# Recognition of ribosomal protein uS15 by a helical minibinder

The target, small ribosomal subunit protein uS15: MPLSKEQKQEVMEKYKLHEHDTGSPEVQIAILTEKIKQLNEHLKTHQQDHASRRGLLKMVGKRRGLLNYLKSNSADRYLELIKKLGLRK

The starting design, an 88-residue minibinder: PSELEILEMEALRLIGLLEKGEVKNAKHLQEVMEAMFSTLDQMIDVIMEDYTSPDGKRTKEQALADFERVINHFERFIALVEEWEANN

Computed backbone of the complex, before any changes:
Amino acid sequence: MPLSKEQKQEVMEKYKLHEHDTGSPEVQIAILTEKIKQLNEHLKTHQQDHASRRGLLKMVGKRRGLLNYLKSNSADRYLELIKKLGLRK
Amino acid sequence: PSELEILEMEALRLIGLLEKGEVKNAKHLQEVMEAMFSTLDQMIDVIMEDYTSPDGKRTKEQALADFERVINHFERFIALVEEWEANN
Repeated sequence: MPLSKEQKQEVMEKYKLHEHDTGSPEVQIAILTEKIKQLNEHLKTHQQDHASRRGLLKMVGKRRGLLNYLKSNSADRYLELIKKLGLRK
Repeated sequence: PSELEILEMEALRLIGLLEKGEVKNAKHLQEVMEAMFSTLDQMIDVIMEDYTSPDGKRTKEQALADFERVINHFERFIALVEEWEANN
């Protein structure tokens, strides 16, 4: 369930803060959000794939850590990111 | 009760299923996980809709506080799923 190279590039372009942004909290959170979404879809039809479920839970934890960091450093950036992530549903 | 309160009660109900040992198998666990993710997504939508409303239904400070509760529910839920996986 890893993102394709093209999917990762598309996410990075959409959420980057500047031309060379490859590691900001926003980009990392967006990439994790896409990975989490894809793995959750996989688990809908593979409910007994416990290894993948444990991987999902690890990614959720990492995303939450980044979100908490962003919230602590800038409420405006945090709220704007949540708005952008919600609009993609 | 408000739309957000209704959704929060559902999130707590789903947490309770795991706390009470009522999730019996992986299929049921996945159904509960899917319901919880959907419930939390809907809570986020309500908070953001009210926050961006021109009526001032939800201030920036209220939205941040409400997101904190969403995160706390999610954290509790994930811990319970991890416990379930360790025991099943």

The site on uS15 was largely helical. At one end lay a polar patch formed by target N40, K44, Q47, Q48, H50 and R53. Target L57 and V60 offered a nonpolar middle, and beyond R64 the target's Y78, L79 and I82 formed a hydrophobic patch bordered by charged residues. The binder covered this surface with its helices 2 and 3.

All structures and effects on binding described here came from computational prediction, not from laboratory measurement. Each variant carried mutations in the binder and was compared with the baseline, the best design up to that point.

## K27->N and F37->Y

Both mutations lay in helix 2, where K27 grazed target Q47 and F37 rested against target N40. The variant's predicted affinity sank below the baseline. No reliable model of the complex emerged, so the lost charge and the added hydroxyl could not be judged separately.

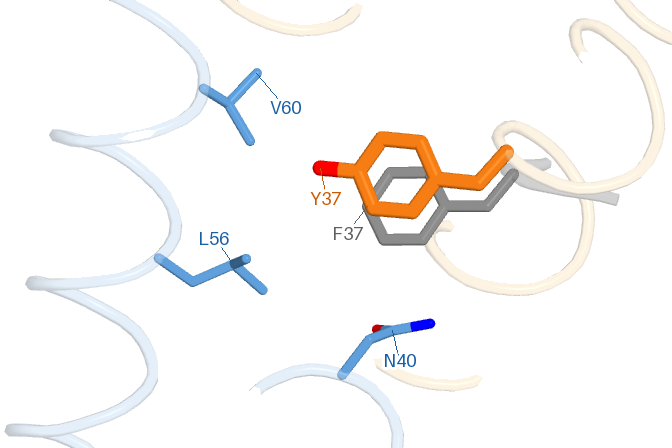
F37->Y beside target N40, L56 and V60, with the old side chain in gray, the new one in orange and target residues in blue. These views use one predicted model apiece and draw its polar contacts as dashes; a bond that most other predictions lack is treated as absent in the text.

## A26->E

In helix 2, the methyl group of A26 touched target Q48. The bottom line on A26->E was poorer predicted binding. The binder's placement became uncertain, perhaps because a long, charged side chain was hard to accommodate where alanine had fitted.

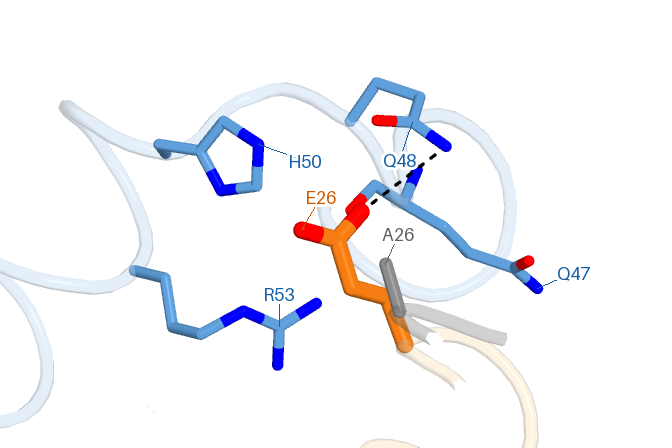
A26->E with target Q47, Q48, H50 and R53.

## F37->W

This mutation enlarged the binder ring that lay against target N40. With F37->W, computed binding came out weaker than for the baseline. The new contacts could not be established, but both larger aromatics had now appeared in weaker variants, suggesting limited room.

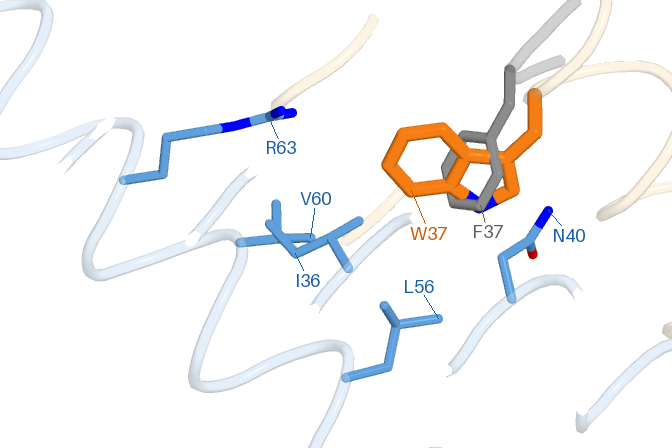
F37->W, superimposed on the earlier design's pose, with target I36, N40, L56, V60 and R63.

## E34->Y

Binder E34, in helix 2, lay against target K44. The E34->Y variant's modelled affinity fell below the baseline, and its docking was uncertain. A bulky, neutral ring may have been a poor substitute for an acid beside lysine.

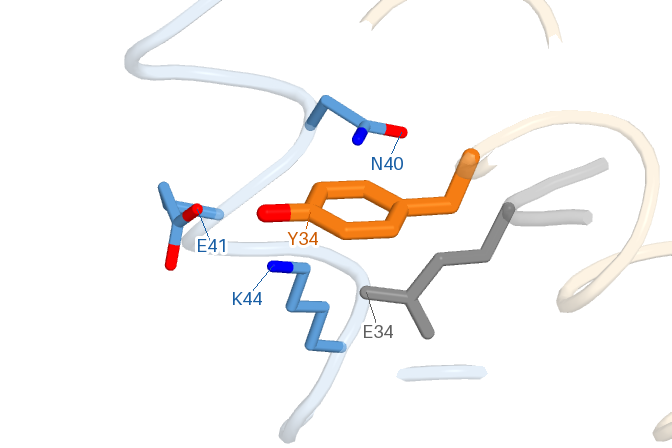
E34->Y, overlaid on the earlier design's pose, with target N40, E41 and K44.

## Y51->M and F67->Y

Y51 in helix 2 touched target L79, while F67 in helix 3 nestled against target Y78, L79 and I82. The net result for the pair was poorer predicted binding, with no dependable structure. Burying a hydroxyl in the hydrophobic patch may have been costly, though losing the ring at position 51 could also have mattered.

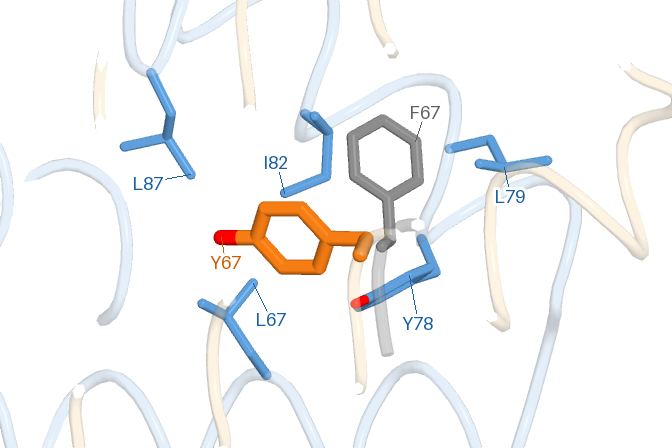
F67->Y among target L67, Y78, L79, I82 and L87.

## M33->Y

The flexible side chain of M33, in helix 2, lay along target R53. With M33->Y, predicted binding came out weaker than for the baseline. The complex was poorly defined; possibly a rigid ring could not follow the surface as methionine had.

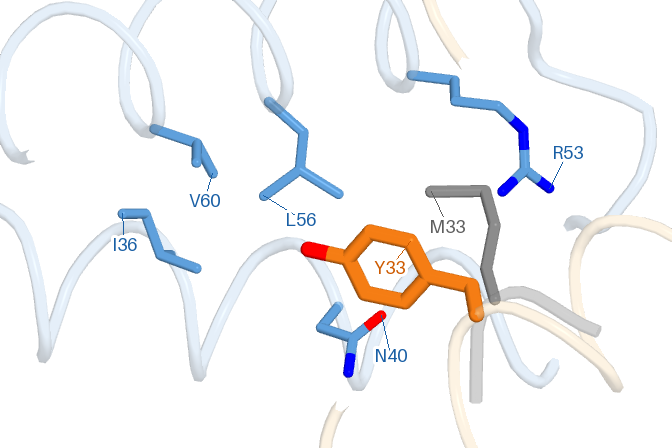
M33->Y near target I36, N40, R53, L56 and V60.

## E34->D

This mutation kept the binder's acid beside target K44 but shortened it by one methylene. The variant's predicted affinity rose far above the starting design's, and it became the baseline.

D34 still touched target K44 and added a hydrogen bond to target N40, while binder T52 gained contact with target K83. The shorter side chain probably held its carboxylate at a suitable distance from the asparagine amide, with less flexibility to surrender on binding.

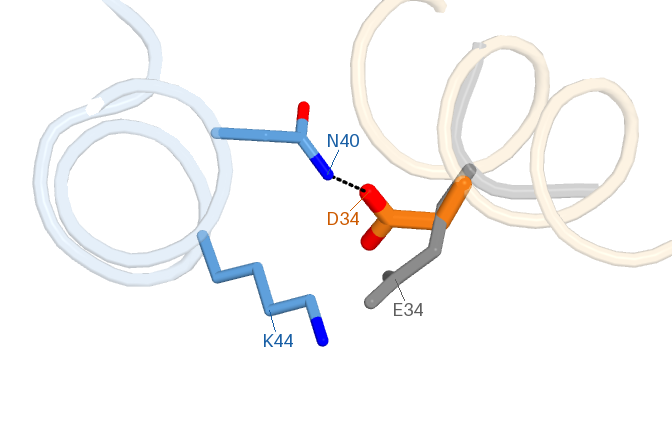
E34->D with target N40 and K44.

## M33->Q

Glutamine offered a polar side chain of similar length in place of the methionine against target R53. The bottom line on M33->Q was far poorer computed binding. No trustworthy arrangement was found, but the modest change in size suggested that methionine's nonpolar character mattered.

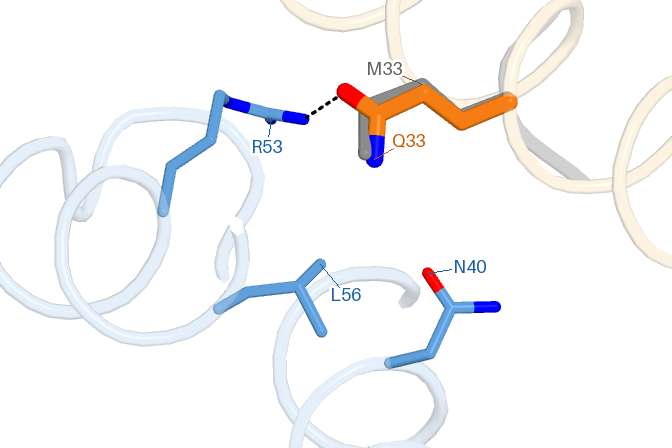
M33->Q beside target N40, R53 and L56.

## M33->E and E85->Y

Both original residues touched target R53. E85, in helix 3, formed a salt bridge with it and also hydrogen-bonded to target H50. With both mutations, predicted binding came out far weaker than for the baseline, and the interface could not be placed. Polarity at position 33 was again a plausible cause, although the tyrosine's share was unknown.

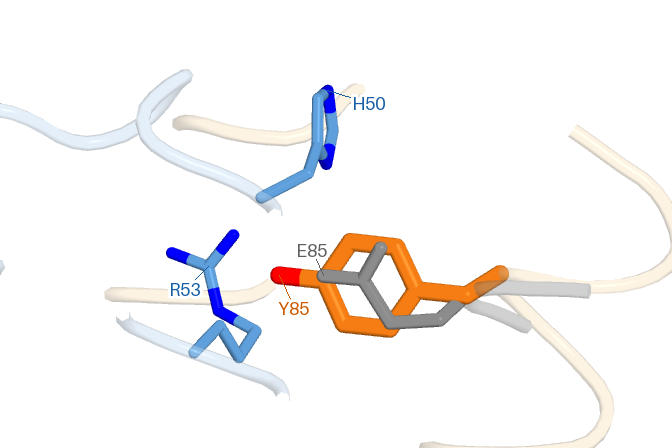
E85->Y, superimposed on the earlier design's pose, with target H50 and R53.

## L64->I

From helix 3, L64 reached target A75, Y78 and L79. The L64->I variant's expected affinity dropped below the baseline. Isoleucine retained only target L79, and a new salt bridge between binder E68 and target R64 did not make up the difference. Branching nearer the backbone apparently gave the wrong shape to span the patch.

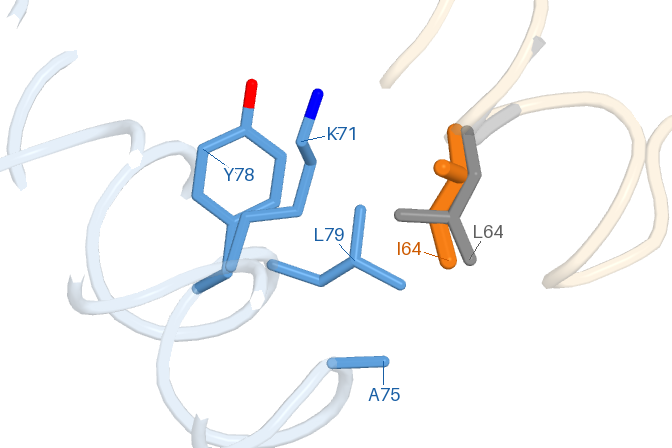
L64->I with target K71, A75, Y78 and L79.

## E75->D and E85->M

In helix 3, E75 formed a salt bridge with target R64, and E85 made its polar bonds to target H50 and R53. The net result was improved predicted binding, and both mutations joined D34 in the baseline.

D75 preserved the salt bridge, while M85 gave up the polar bonds and lay against target R53 and R54. The methylene stems of arginines can support nonpolar packing, which may have suited methionine, but neither mutation was tested alone.

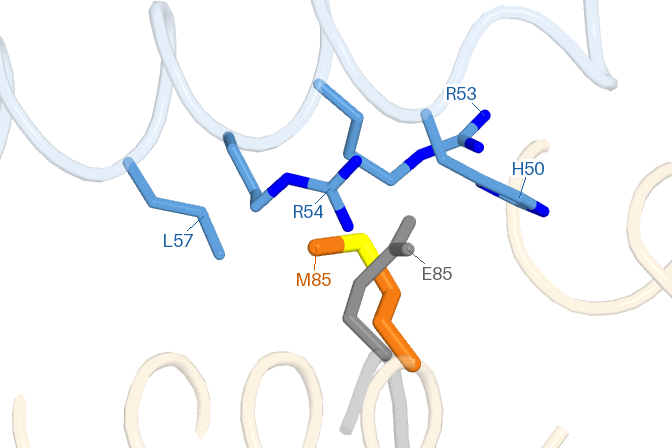
E85->M beside target H50, R53, R54 and L57.

## A63->I and E68->D

A63 only brushed target L79, and E68, further along helix 3, formed a salt bridge with target K71. With these mutations, modelled binding came out weaker than for the baseline. I63 and D68 made the same contacts as their predecessors, which left the decline unexplained.

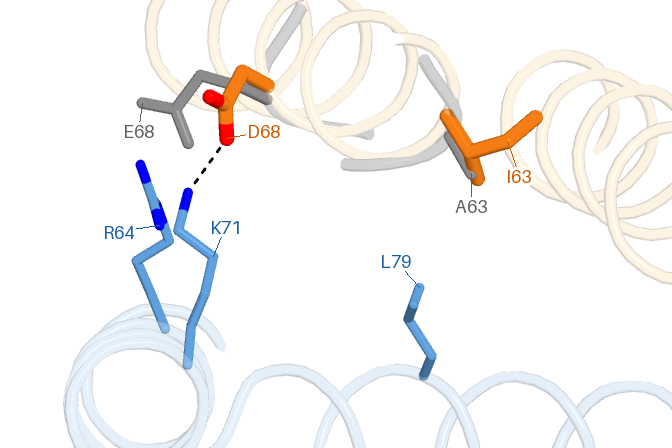
E68->D and A63->I with target R64, K71 and L79.

## D34->A

Alanine removed the binder carboxylate that hydrogen-bonded to target N40 and lay beside target K44. The variant's predicted affinity sank far below the baseline. Its bound geometry was uncertain, but a methyl group could supply neither the hydrogen bond nor the charge, a likely reason for the loss.

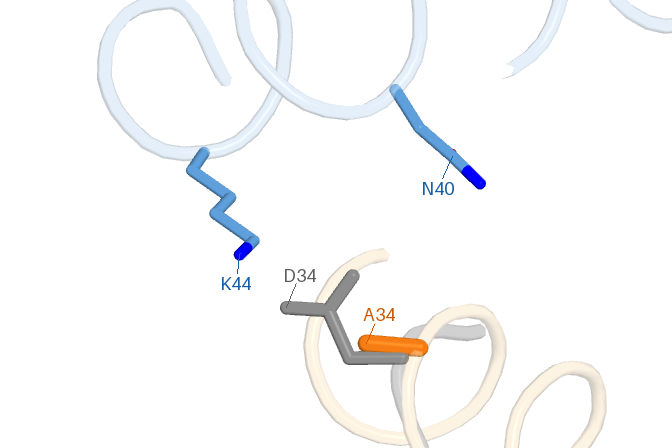
D34->A facing target N40 and K44.

## K60->V and L64->Q

In helix 3, K60 formed a salt bridge with target D76 and touched target L79, while L64 covered target A75, Y78 and L79. The bottom line was far poorer predicted binding, without a credible docking. Removing an ion pair and placing an amide on a hydrophobic surface could each have contributed.

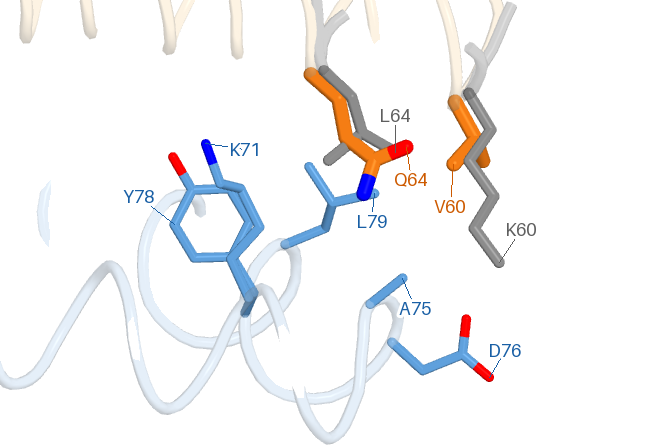
L64->Q and K60->V with target K71, A75, D76, Y78 and L79.

## L64->Y

Here an aromatic ring replaced the leucine against target A75, Y78 and L79. With L64->Y, computed binding came out far weaker than for the baseline.

Y64 kept those neighbors, reached target K71 and hydrogen-bonded to the backbone of target A75; binder F37 also met target L56. The added contacts did not explain the loss. Taken with the other replacements, the result suggested that this position favored leucine's particular shape and nonpolar character.

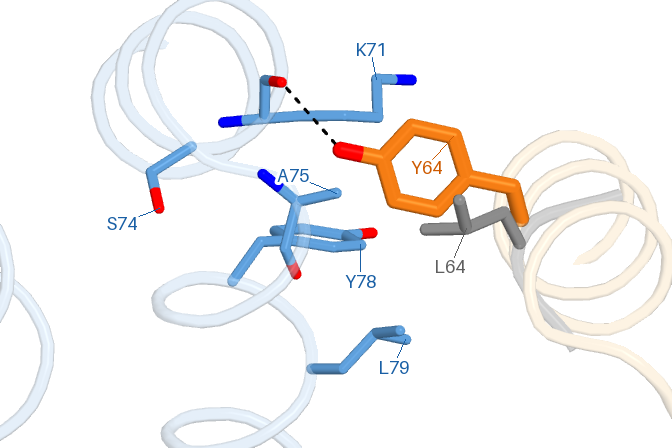
L64->Y among target K71, S74, A75, Y78 and L79.

## D34->R

This mutation reversed the charge of the binder residue contacting target N40 and K44. The variant's modelled affinity fell far below the baseline, and no contacts could be assigned reliably. A long cation was probably both repelled by the lysine and badly positioned for the asparagine.

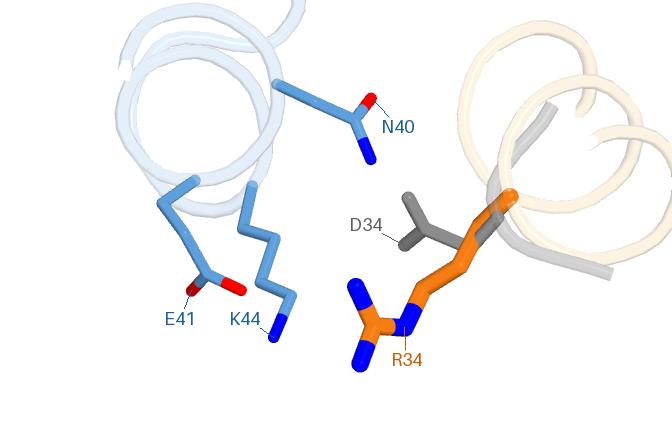
D34->R near target N40, E41 and K44.

## I71->H

Binder I71, in helix 3, leaned on target R64. The net result of I71->H was improved predicted binding, and the mutation was carried into the baseline.

H71 maintained that contact and added a hydrogen bond to target Y78. Nearby, binder L64 now touched target K71 and hydrogen-bonded to it through its own backbone. Histidine plausibly suited the rim of the hydrophobic patch because it offered both a packing surface and a partner for the tyrosine hydroxyl.

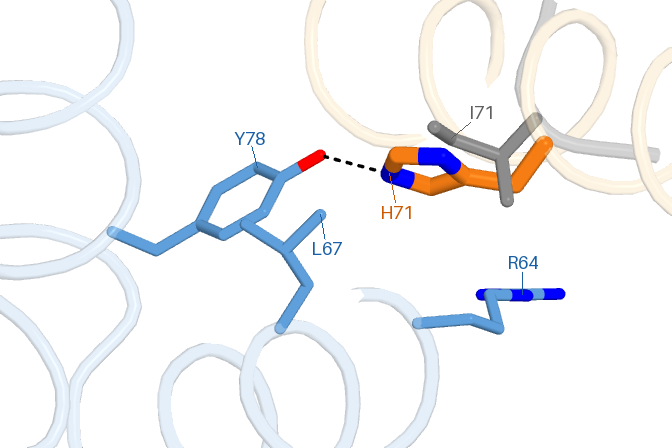
I71->H with target R64, L67 and Y78.

## L29->I

L29, in helix 2, rested on target R53. With L29->I, predicted binding came out about equal to the baseline, which was retained. Isoleucine only skimmed the arginine, implying that close packing from this position contributed little.

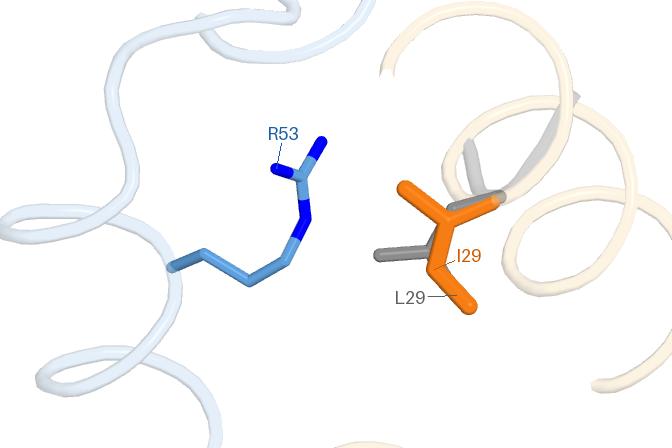
L29->I beside target R53.

## K60->V and M85->Y

In the baseline, binder K60 paired with target D76 and touched target L79, while binder M85 lay against target H50, R53 and R54. The double variant's predicted affinity dropped far below the baseline, and its binding mode was unresolved. Each new residue had appeared in another much weaker pair, but never alone, so the cause remained ambiguous.

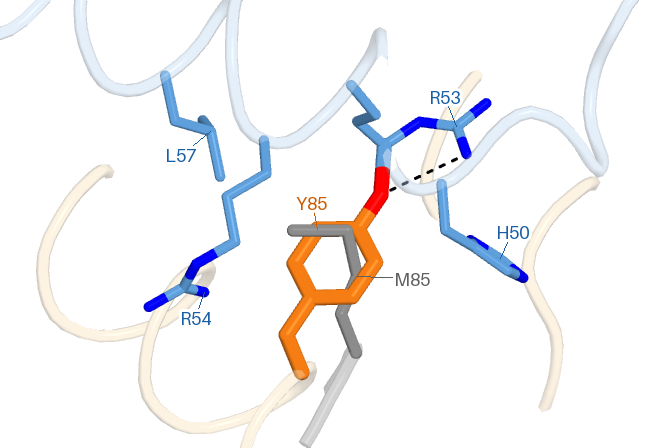
M85->Y with target H50, R53, R54 and L57.

## The resulting design and what uS15 favored

The best design overall combined E34->D, I71->H, E75->D and E85->M. Its predicted binding was far better than the start's, and its interface was modelled with confidence.

Its sequence: PSELEILEMEALRLIGLLEKGEVKNAKHLQEVMDAMFSTLDQMIDVIMEDYTSPDGKRTKEQALADFERVHNHFDRFIALVEEWMANN

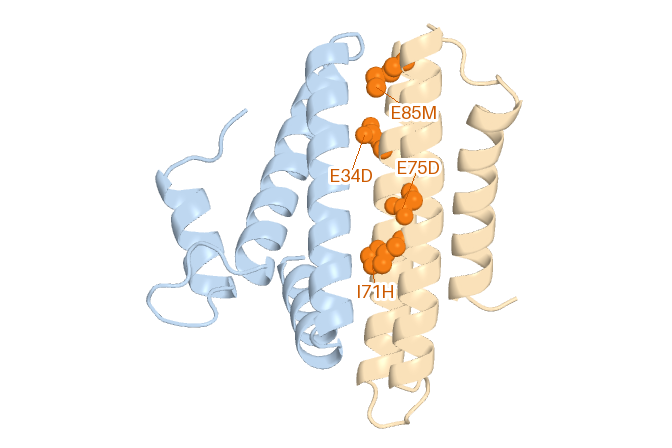
The whole final complex, with the target in pale blue, the binder in pale orange and side chains differing from the start as orange spheres.

At the polar end of the site, the predictions favored a short acid at binder position 34, facing target N40 and K44. Aspartate clearly outranked glutamate, alanine, tyrosine and arginine. Around it, they favored a small alanine at binder position 26, a flexible, nonpolar methionine at 33 and a ring no larger than phenylalanine at 37. Position 29 accepted either leucine or isoleucine.

At the hydrophobic patch, the predictions favored leucine at binder position 64 and histidine at 71, within hydrogen-bonding reach of target Y78. Support for binder Y51, K60, F67, E68, D75 and M85 came only from paired mutations, but fitted a pattern of complementary charges flanking nonpolar packing.

The choices to avoid, by these predictions, were polar or aromatic replacements for binder M33, extra bulk at positions 26 and 37, beta-branched or aromatic side chains at 64, and any lengthening, removal or reversal of the acid at 34.